# Fitting a nanobody to a peptidase A2 domain-containing protein

A largely nonpolar protein surface poses a problem of shape: burying it is favorable, but only if the partner's side chains fit without stranding polar groups away from water. The site considered here, on a peptidase A2 domain-containing protein from Cyanophyceae, mixes such surface with a few amides and charges.

Target sequence: MLDGQKFPYKIIDTSSSMVDRMPYVPITLGLNGRSLNTEGLIDTGASVNVLPYELGLQLGFIWENENLSVILAGNLAHCQARAVVVEGQVNPFPTVNLAFAWTQAPSTPLILGQANFLFEFDVCFSRSQSEFAVRPRTVV

Starting nanobody sequence: DVQLQESGGGLVQAGGSLRLSCAASGSILRFDTVGWWRQAPGKEREFVARIRYQIIKELADSVKGRFTISIDSAENTLALQMNRLKPEDTAVYYCFAEKGSDYWGQGTQVTVSS

Folding the sequences together gives this model.
Amino acid sequence: MLDGQKFPYKIIDTSSSMVDRMPYVPITLGLNGRSLNTEGLIDTGASVNVLPYELGLQLGFIWENENLSVILAGNLAHCQARAVVVEGQVNPFPTVNLAFAWTQAPSTPLILGQANFLFEFDVCFSRSQSEFAVRPRTVV
Amino acid sequence: DVQLQESGGGLVQAGGSLRLSCAASGSILRFDTVGWWRQAPGKEREFVARIRYQIIKELADSVKGRFTISIDSAENTLALQMNRLKPEDTAVYYCFAEKGSDYWGQGTQVTVSS
Repeated sequence: MLDGQKFPYKIIDTSSSMVDRMPYVPITLGLNGRSLNTEGLIDTGASVNVLPYELGLQLGFIWENENLSVILAGNLAHCQARAVVVEGQVNPFPTVNLAFAWTQAPSTPLILGQANFLFEFDVCFSRSQSEFAVRPRTVV
Repeated sequence: DVQLQESGGGLVQAGGSLRLSCAASGSILRFDTVGWWRQAPGKEREFVARIRYQIIKELADSVKGRFTISIDSAENTLALQMNRLKPEDTAVYYCFAEKGSDYWGQGTQVTVSS
């Protein structure tokens, strides 16, 4: 296990009586002097980062002004998405630029996927200890 | 330090195709932006295509539908597939990469004859 900041898995009460634990990481998103403290689901199965519609609005994006369409995979493939770039900070690490597919899909979490969250950060999952570790990638 | 080397340029007849490649010292994926610009004689260097943050592909209007940009991770190269070439595409094509600082290749000549 490489050194990094450790975080607990978040308890998620899914349908009916199910309780699950998922690796949500606290993250601050920033744009043009606005900042939003939120949590993102680290999802190694997601090809891209996904930004929920309401969060994009809170950051100041206007849907009609963002014209670079992004094609999502899986459950979201039929949903509209537009590319946006924001600053992201996982405390205590430096801010990085994160590219998101900003989507109007209902009921999606903030997703931190392969491109580009998992390129900017290494993550080690210790599910049996209900924790995970995050560190910035090694600069080359 | 950072070195970018283009290849694949040449002479081709209108309607033909060429594939440009750009090799990078170190990983091509480390950059926030990689892409292609071109410069015709007597003109300003102009944007052709880019990939931002490994996912956001953007192409100039003049090449949409004809050119495709991609990264080949196994070969560690940035590629530009140019189809249905026109004489107006004649230019020196430059590989570009950016992570805080800008890096340019030396350029490769593409000449499209009518």

All structures and outcomes were computed by prediction, and none was measured in the lab. Numbering runs sequentially along each chain, not by an antibody scheme. Mutations always refer to the binder, and each variant was built on and compared with the baseline, the best design up to that point.

## 1. L29->E and I56->L

L29 lay in CDR1 and I56 in CDR2, but the starting design had no reliable pose from which to read their contacts. The variant was predicted to bind better and became the baseline. E29 now rested against target F119, and L56 against target L68 and A83. Both offered aliphatic carbons to nonpolar surface, though either mutation could have driven the gain.

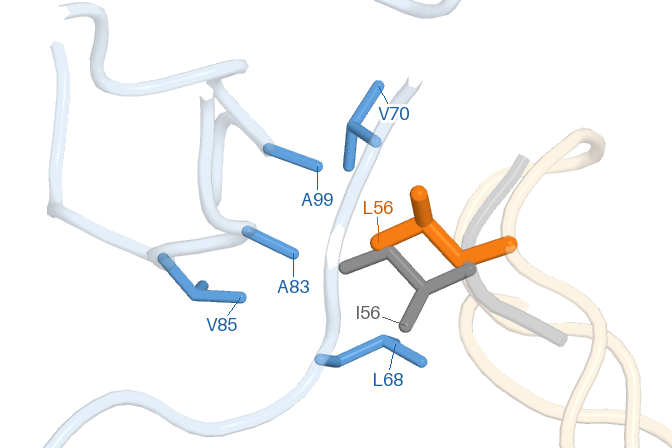
I56->L near target L68, V70, A83, V85 and A99, with the old side chain gray, the new one orange and target residues blue. The close-ups each come from a single predicted structure, whose polar contacts are dashed; the discussion ignores those that don't recur across predictions.

## 2. Y53->S and K57->L

In CDR2, Y53 lay across target V85, N97, A99 and N116, while K57 only grazed target L68. This variant scored far below the baseline and could not be placed reliably. Losing the broad tyrosine ring was the likelier cause, although K57->L may have contributed.

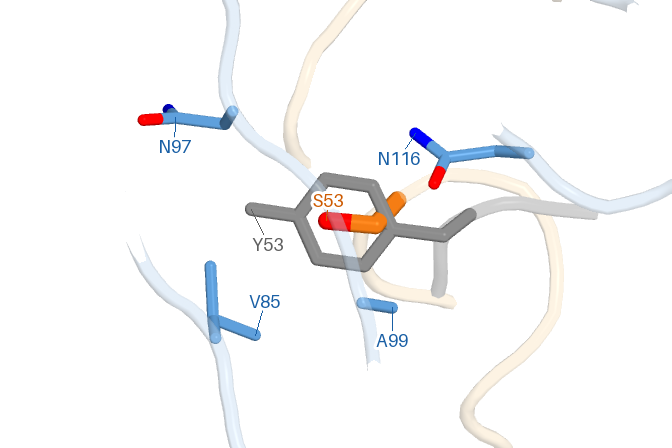
Y53->S beside target V85, N97, A99 and N116.

## 3. L56->Y and K57->T

L56 contacted target L68 and A83, and K57 brushed target L68. The pair came out ahead in the prediction and was kept. Y56 extended its reach to target V70 and A99, while T57 remained peripheral. Covering more nonpolar surface may have helped, but the two effects could not be separated.

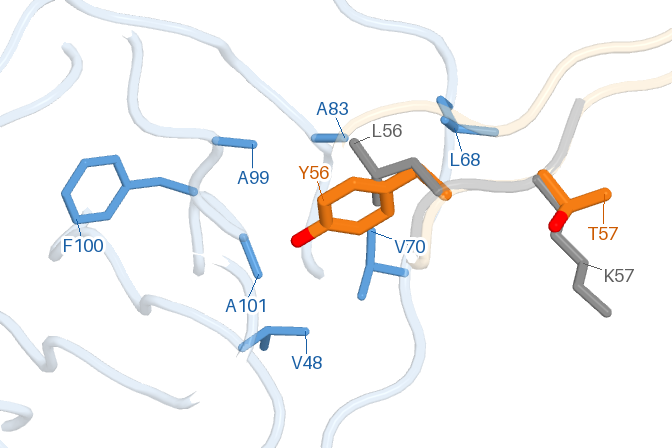
L56->Y and K57->T near target L68, V70, A83 and A99.

## 4. I55->F and K99->R

I55, in CDR2, touched target V48 and A115. The binder's K99, in CDR3, formed a salt bridge with target E120 near the like-charged target R137. By the model, the variant was more likely to bind, and both mutations were carried forward. F55 touched target V48, R99 kept the bridge, and Y56 gained a hydrogen bond to the backbone of target A101. Arginine's broad guanidinium group suits a carboxylate, and phenylalanine suits nonpolar surface, so either might have helped.

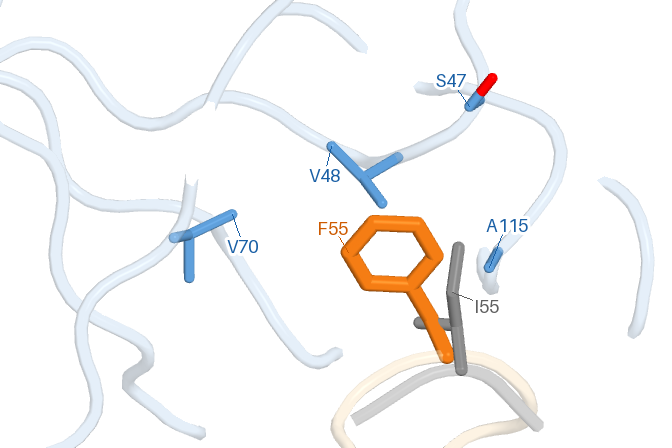
I55->F beside target V48, V70 and A115.

## 5. F55->W

F55 sat against target V48. Enlarging its ring was predicted to be damaging. Yet W55 also reached target V70, A83, A99, F100, A101 and A115, hydrogen-bonding to the backbone of the last. Y53 gained a hydrogen bond to target N97, while Y56 traded target V70 for V85 and lost its backbone hydrogen bond. The bulky indole may have crowded its neighbor, offsetting the added contacts.

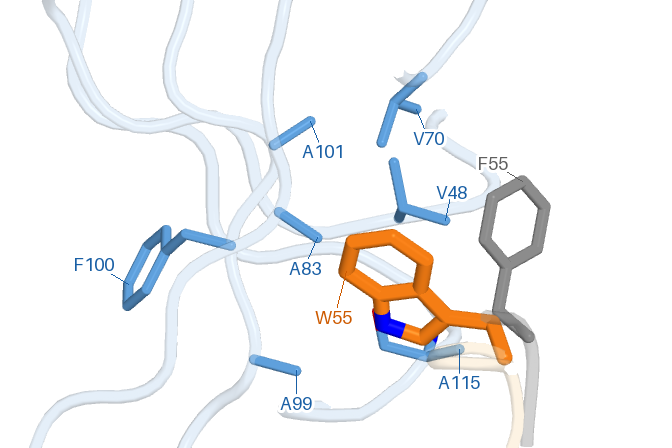
F55->W among target V48, V70, A83, F100 and A115.

## 6. R30->S and Y56->P

R30, in CDR1, lay near the like charge of target R137. Y56 contacted target L68, V70, A83 and A99 and hydrogen-bonded to the backbone of target A101. The variant was predicted to bind far worse, and no dependable pose emerged. Proline restricts the backbone and may have distorted CDR2, although it was not tested alone.

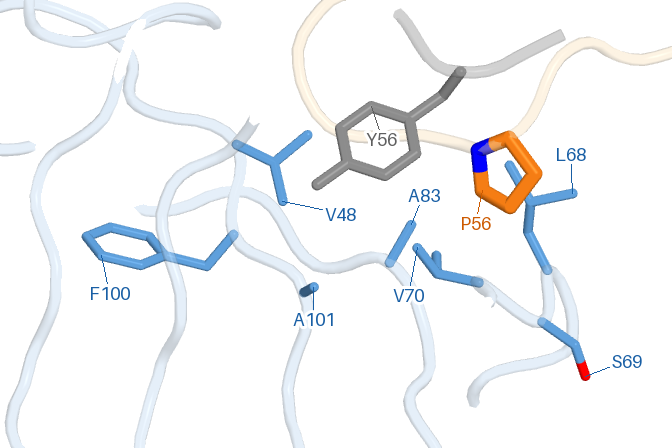
Y56->P, with the variant laid onto the earlier design's pose, near target L68, V70, A83 and A101.

## 7. Y56->I

This mutation exchanged the same tyrosine, with its nonpolar contacts and backbone hydrogen bond, for the original isoleucine. The variant scored above the baseline and replaced it. I56 touched only target A83, but F55 gained target A99 and F100. Q54 shifted from target F119 to A115, and E29 loosened its contact with target F119. A compact side chain at 56 probably let F55 settle more deeply, an option missing when position 55 was still isoleucine.

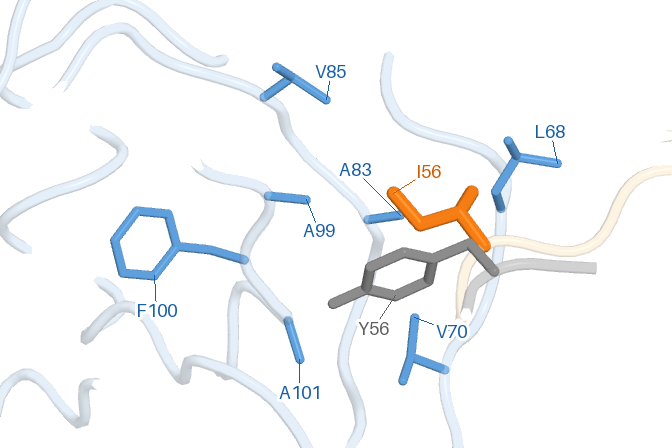
Y56->I near target L68, V70, A83, A99 and F100.

## 8. F55->H

F55 now nestled among target V48, V70, A99, F100 and A115. With histidine there, the design fell far behind in the prediction. H55 retained only target V48 and A115, Q54 left target A115, and both Q54 and E29 returned to target F119. A smaller, polar ring was probably a poor match for this hydrophobic pocket.

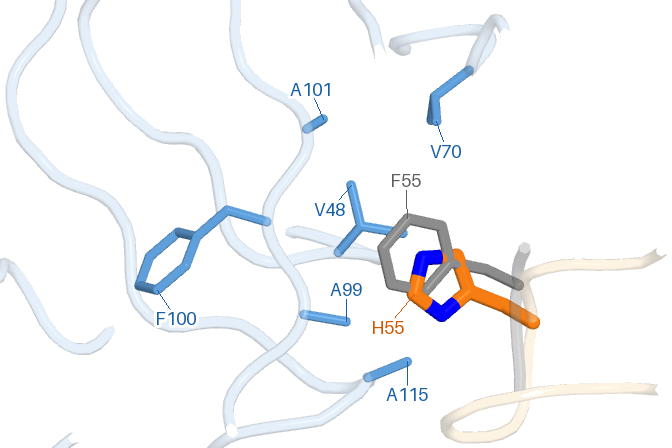
F55->H among target V48, V70, A99, F100 and A115.

## 9. F55->V and R99->D

F55 occupied that pocket, and the binder's R99 paired with target E120, close to target R137. The model rated this variant far less likely to bind and found no convincing pose. Valine would underfill the pocket and aspartate would repel target E120, so either could explain the loss.

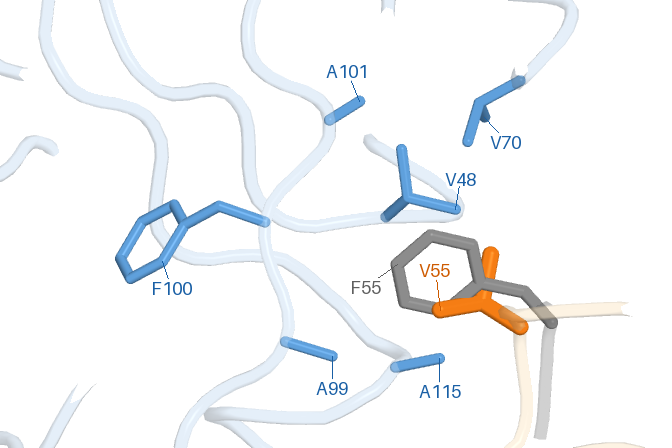
F55->V among target V48, V70, A99, F100 and A115.

## 10. R52->N

R52, in CDR2, made only glancing contact with target V85. Its replacement was predicted to be severely damaging, leaving the pose unresolved. So light a contact did not explain this. The arginine may have supported the shape of the loop.

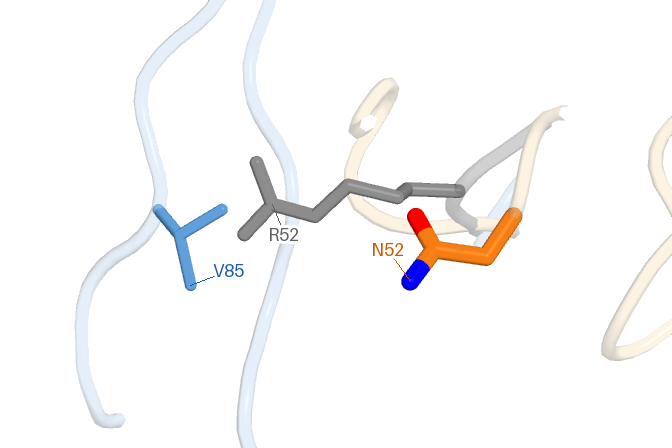
R52->N beside target V85.

## 11. E29->I

E29 just brushed target F119. The variant scored level with the baseline, which was retained. I29 sat more closely against the ring, suggesting that extra hydrophobic contact at this edge was worth little.

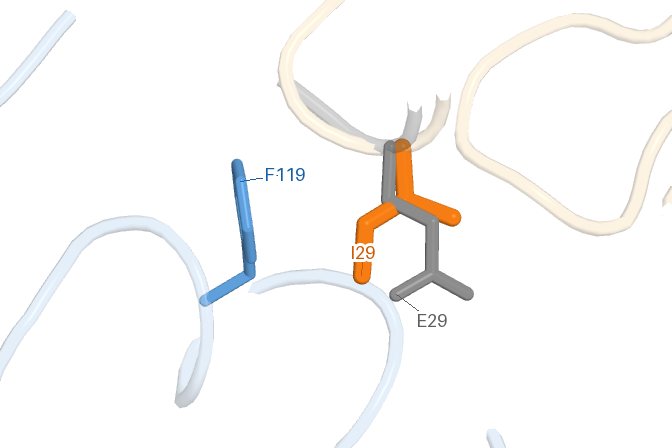
E29->I beside target F119.

## 12. R30->G

R30 leaned against target V140. Removing its side chain was predicted to be tolerated, with essentially no change, and the baseline stood. G30 skimmed target F119 and R137, while Q54 lost target A115. Neither lost contact appeared essential.

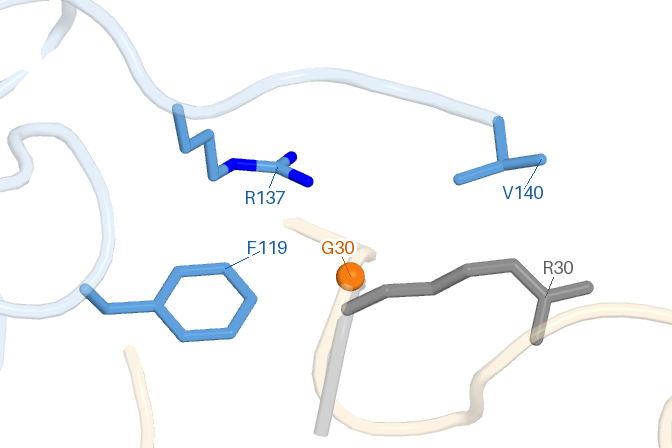
R30->G near target F119, R137 and V140.

## 13. R30->S and R99->F

R30 touched target V140, and the binder's R99 bridged to target E120. Together the mutations were predicted to weaken binding. S30 and Q54 met target F119, while F99 merely grazed target R137. Since position 30 had tolerated glycine, the missing salt bridge was the likelier cause.

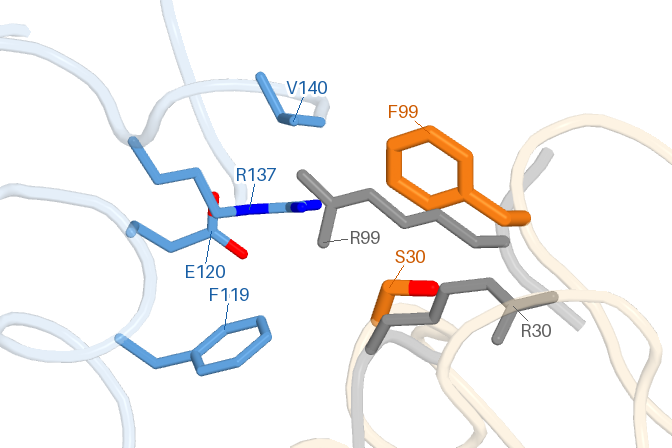
R99->F and R30->S near target F119, E120, R137 and V140.

## 14. E29->F and T57->W

E29 lightly touched target F119, and T57 had no persistent target contact. The variant came out behind in the prediction. F29 still only brushed target F119, and W57 found no steady partner. The rings added bulk without adding interface, but the contacts did not explain the decline.

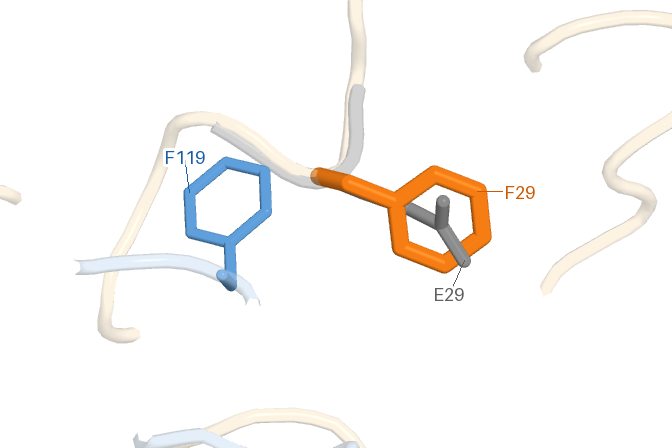
E29->F beside target F119.

## 15. Y53->N and Q54->E

Y53 covered target V85, N97 and A99, and its CDR2 neighbor Q54 touched target A115. Predicted binding was far worse, with no trustworthy pose. As in variant 2, removing the tyrosine accompanied a collapse, although a new charge beside nonpolar surface could also have been costly.

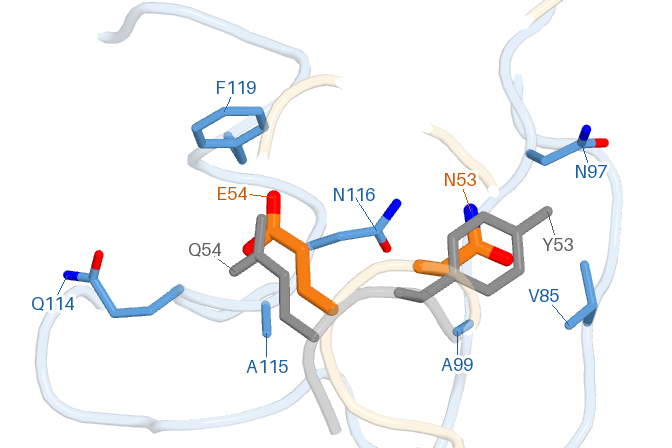
Y53->N and Q54->E near target V85, N97, A99 and A115.

## 16. R52->Y and R99->N

R52 grazed target V85, while the binder's R99 held the salt bridge to target E120. This variant scored far below the baseline. Y52 skimmed target L68, which I56 now also contacted, and N99 had no lasting partner. Both the lost bridge and the loss of R52, damaging by itself in variant 10, were plausible causes.

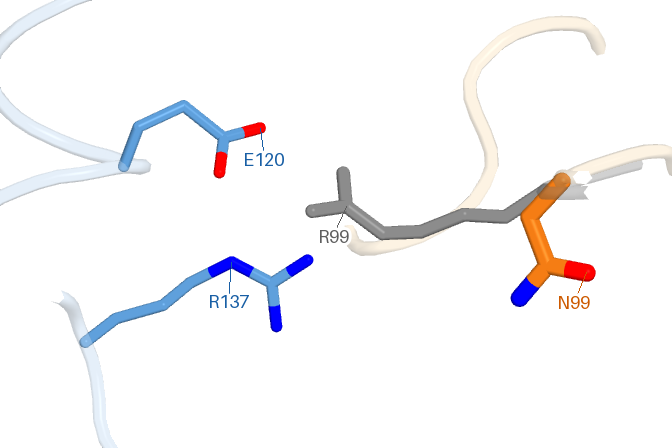
R99->N near target E120 and R137.

## 17. D32->E and I56->V

D32, in CDR1, lay near the like-charged target E120, and I56 touched target A83. The pair was predicted to bind worse. E32 made no steady contact, and V56 kept target A83. Any relief of charge repulsion was apparently outweighed, perhaps by valine's smaller surface or a poorer fit of glutamate within the binder.

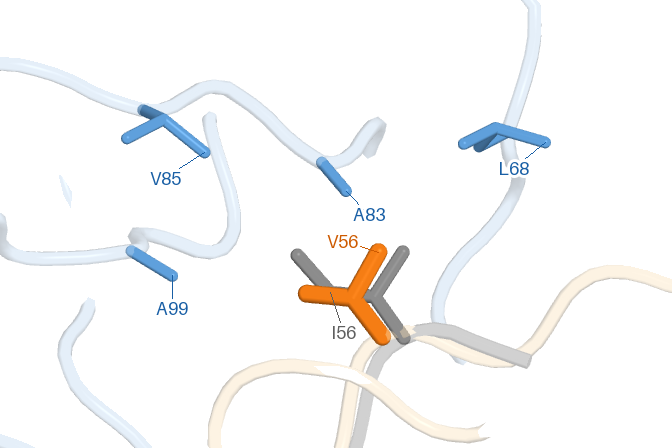
I56->V near target L68, A83, V85 and A99.

## 18. D32->E and I56->L

Again D32 started near target E120, and I56 against target A83. By the model, this variant was less likely to bind. E32 brushed target N97, L56 reached target L68, A83 and A99, and Q54 moved from target A115 to F119. The shared D32->E could explain both this decline and the previous one, but so could a preference for isoleucine's shape beside F55.

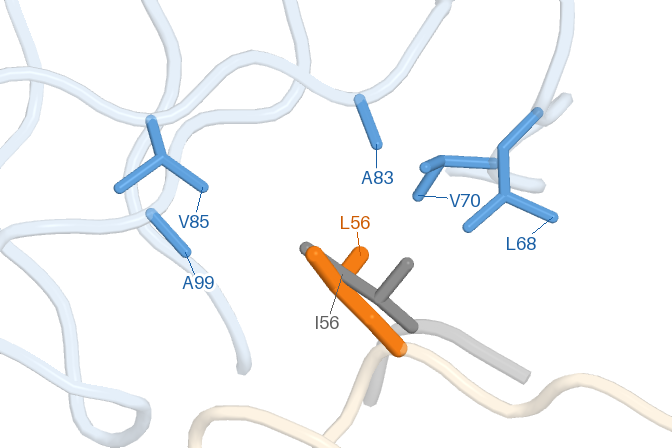
I56->L near target L68, V70, A83, V85 and A99.

## The best design and what the target wants

Variant 7 was the best overall, carrying L29->E, I55->F, K57->T and K99->R, with position 56 back at isoleucine. It was predicted to bind far better than the start, though its modelled interface was only moderately confident.

Final nanobody sequence: DVQLQESGGGLVQAGGSLRLSCAASGSIERFDTVGWWRQAPGKEREFVARIRYQFITELADSVKGRFTISIDSAENTLALQMNRLKPEDTAVYYCFAERGSDYWGQGTQVTVSS

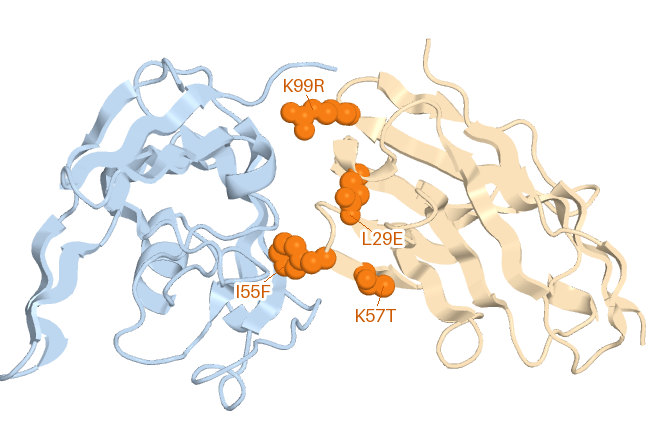
The whole final complex, with the target pale blue, the binder pale orange and side chains that differ from the start as orange spheres.

The predictions favored an interface carried mainly by CDR2. They preferred phenylalanine at 55 for the pocket of target V48, V70, A99, F100 and A115, with a compact isoleucine at 56 against target A83. They also supported keeping Y53 across target V85, N97 and A99, and a positive side chain at binder position 99 facing target E120, although neither position was mutated alone. R52 mattered despite its slight contact, whereas positions 29 and 30 allowed some freedom.

The changes to avoid, by these predictions, were a larger or more polar ring at 55 and the removal of R52. Small polar residues at 53, proline at 56, glutamate at 32 and loss of the positive charge at binder position 99 were also suspect, on evidence from paired mutations. The fit of neighboring side chains appeared to matter more than how much of the target any one of them touched.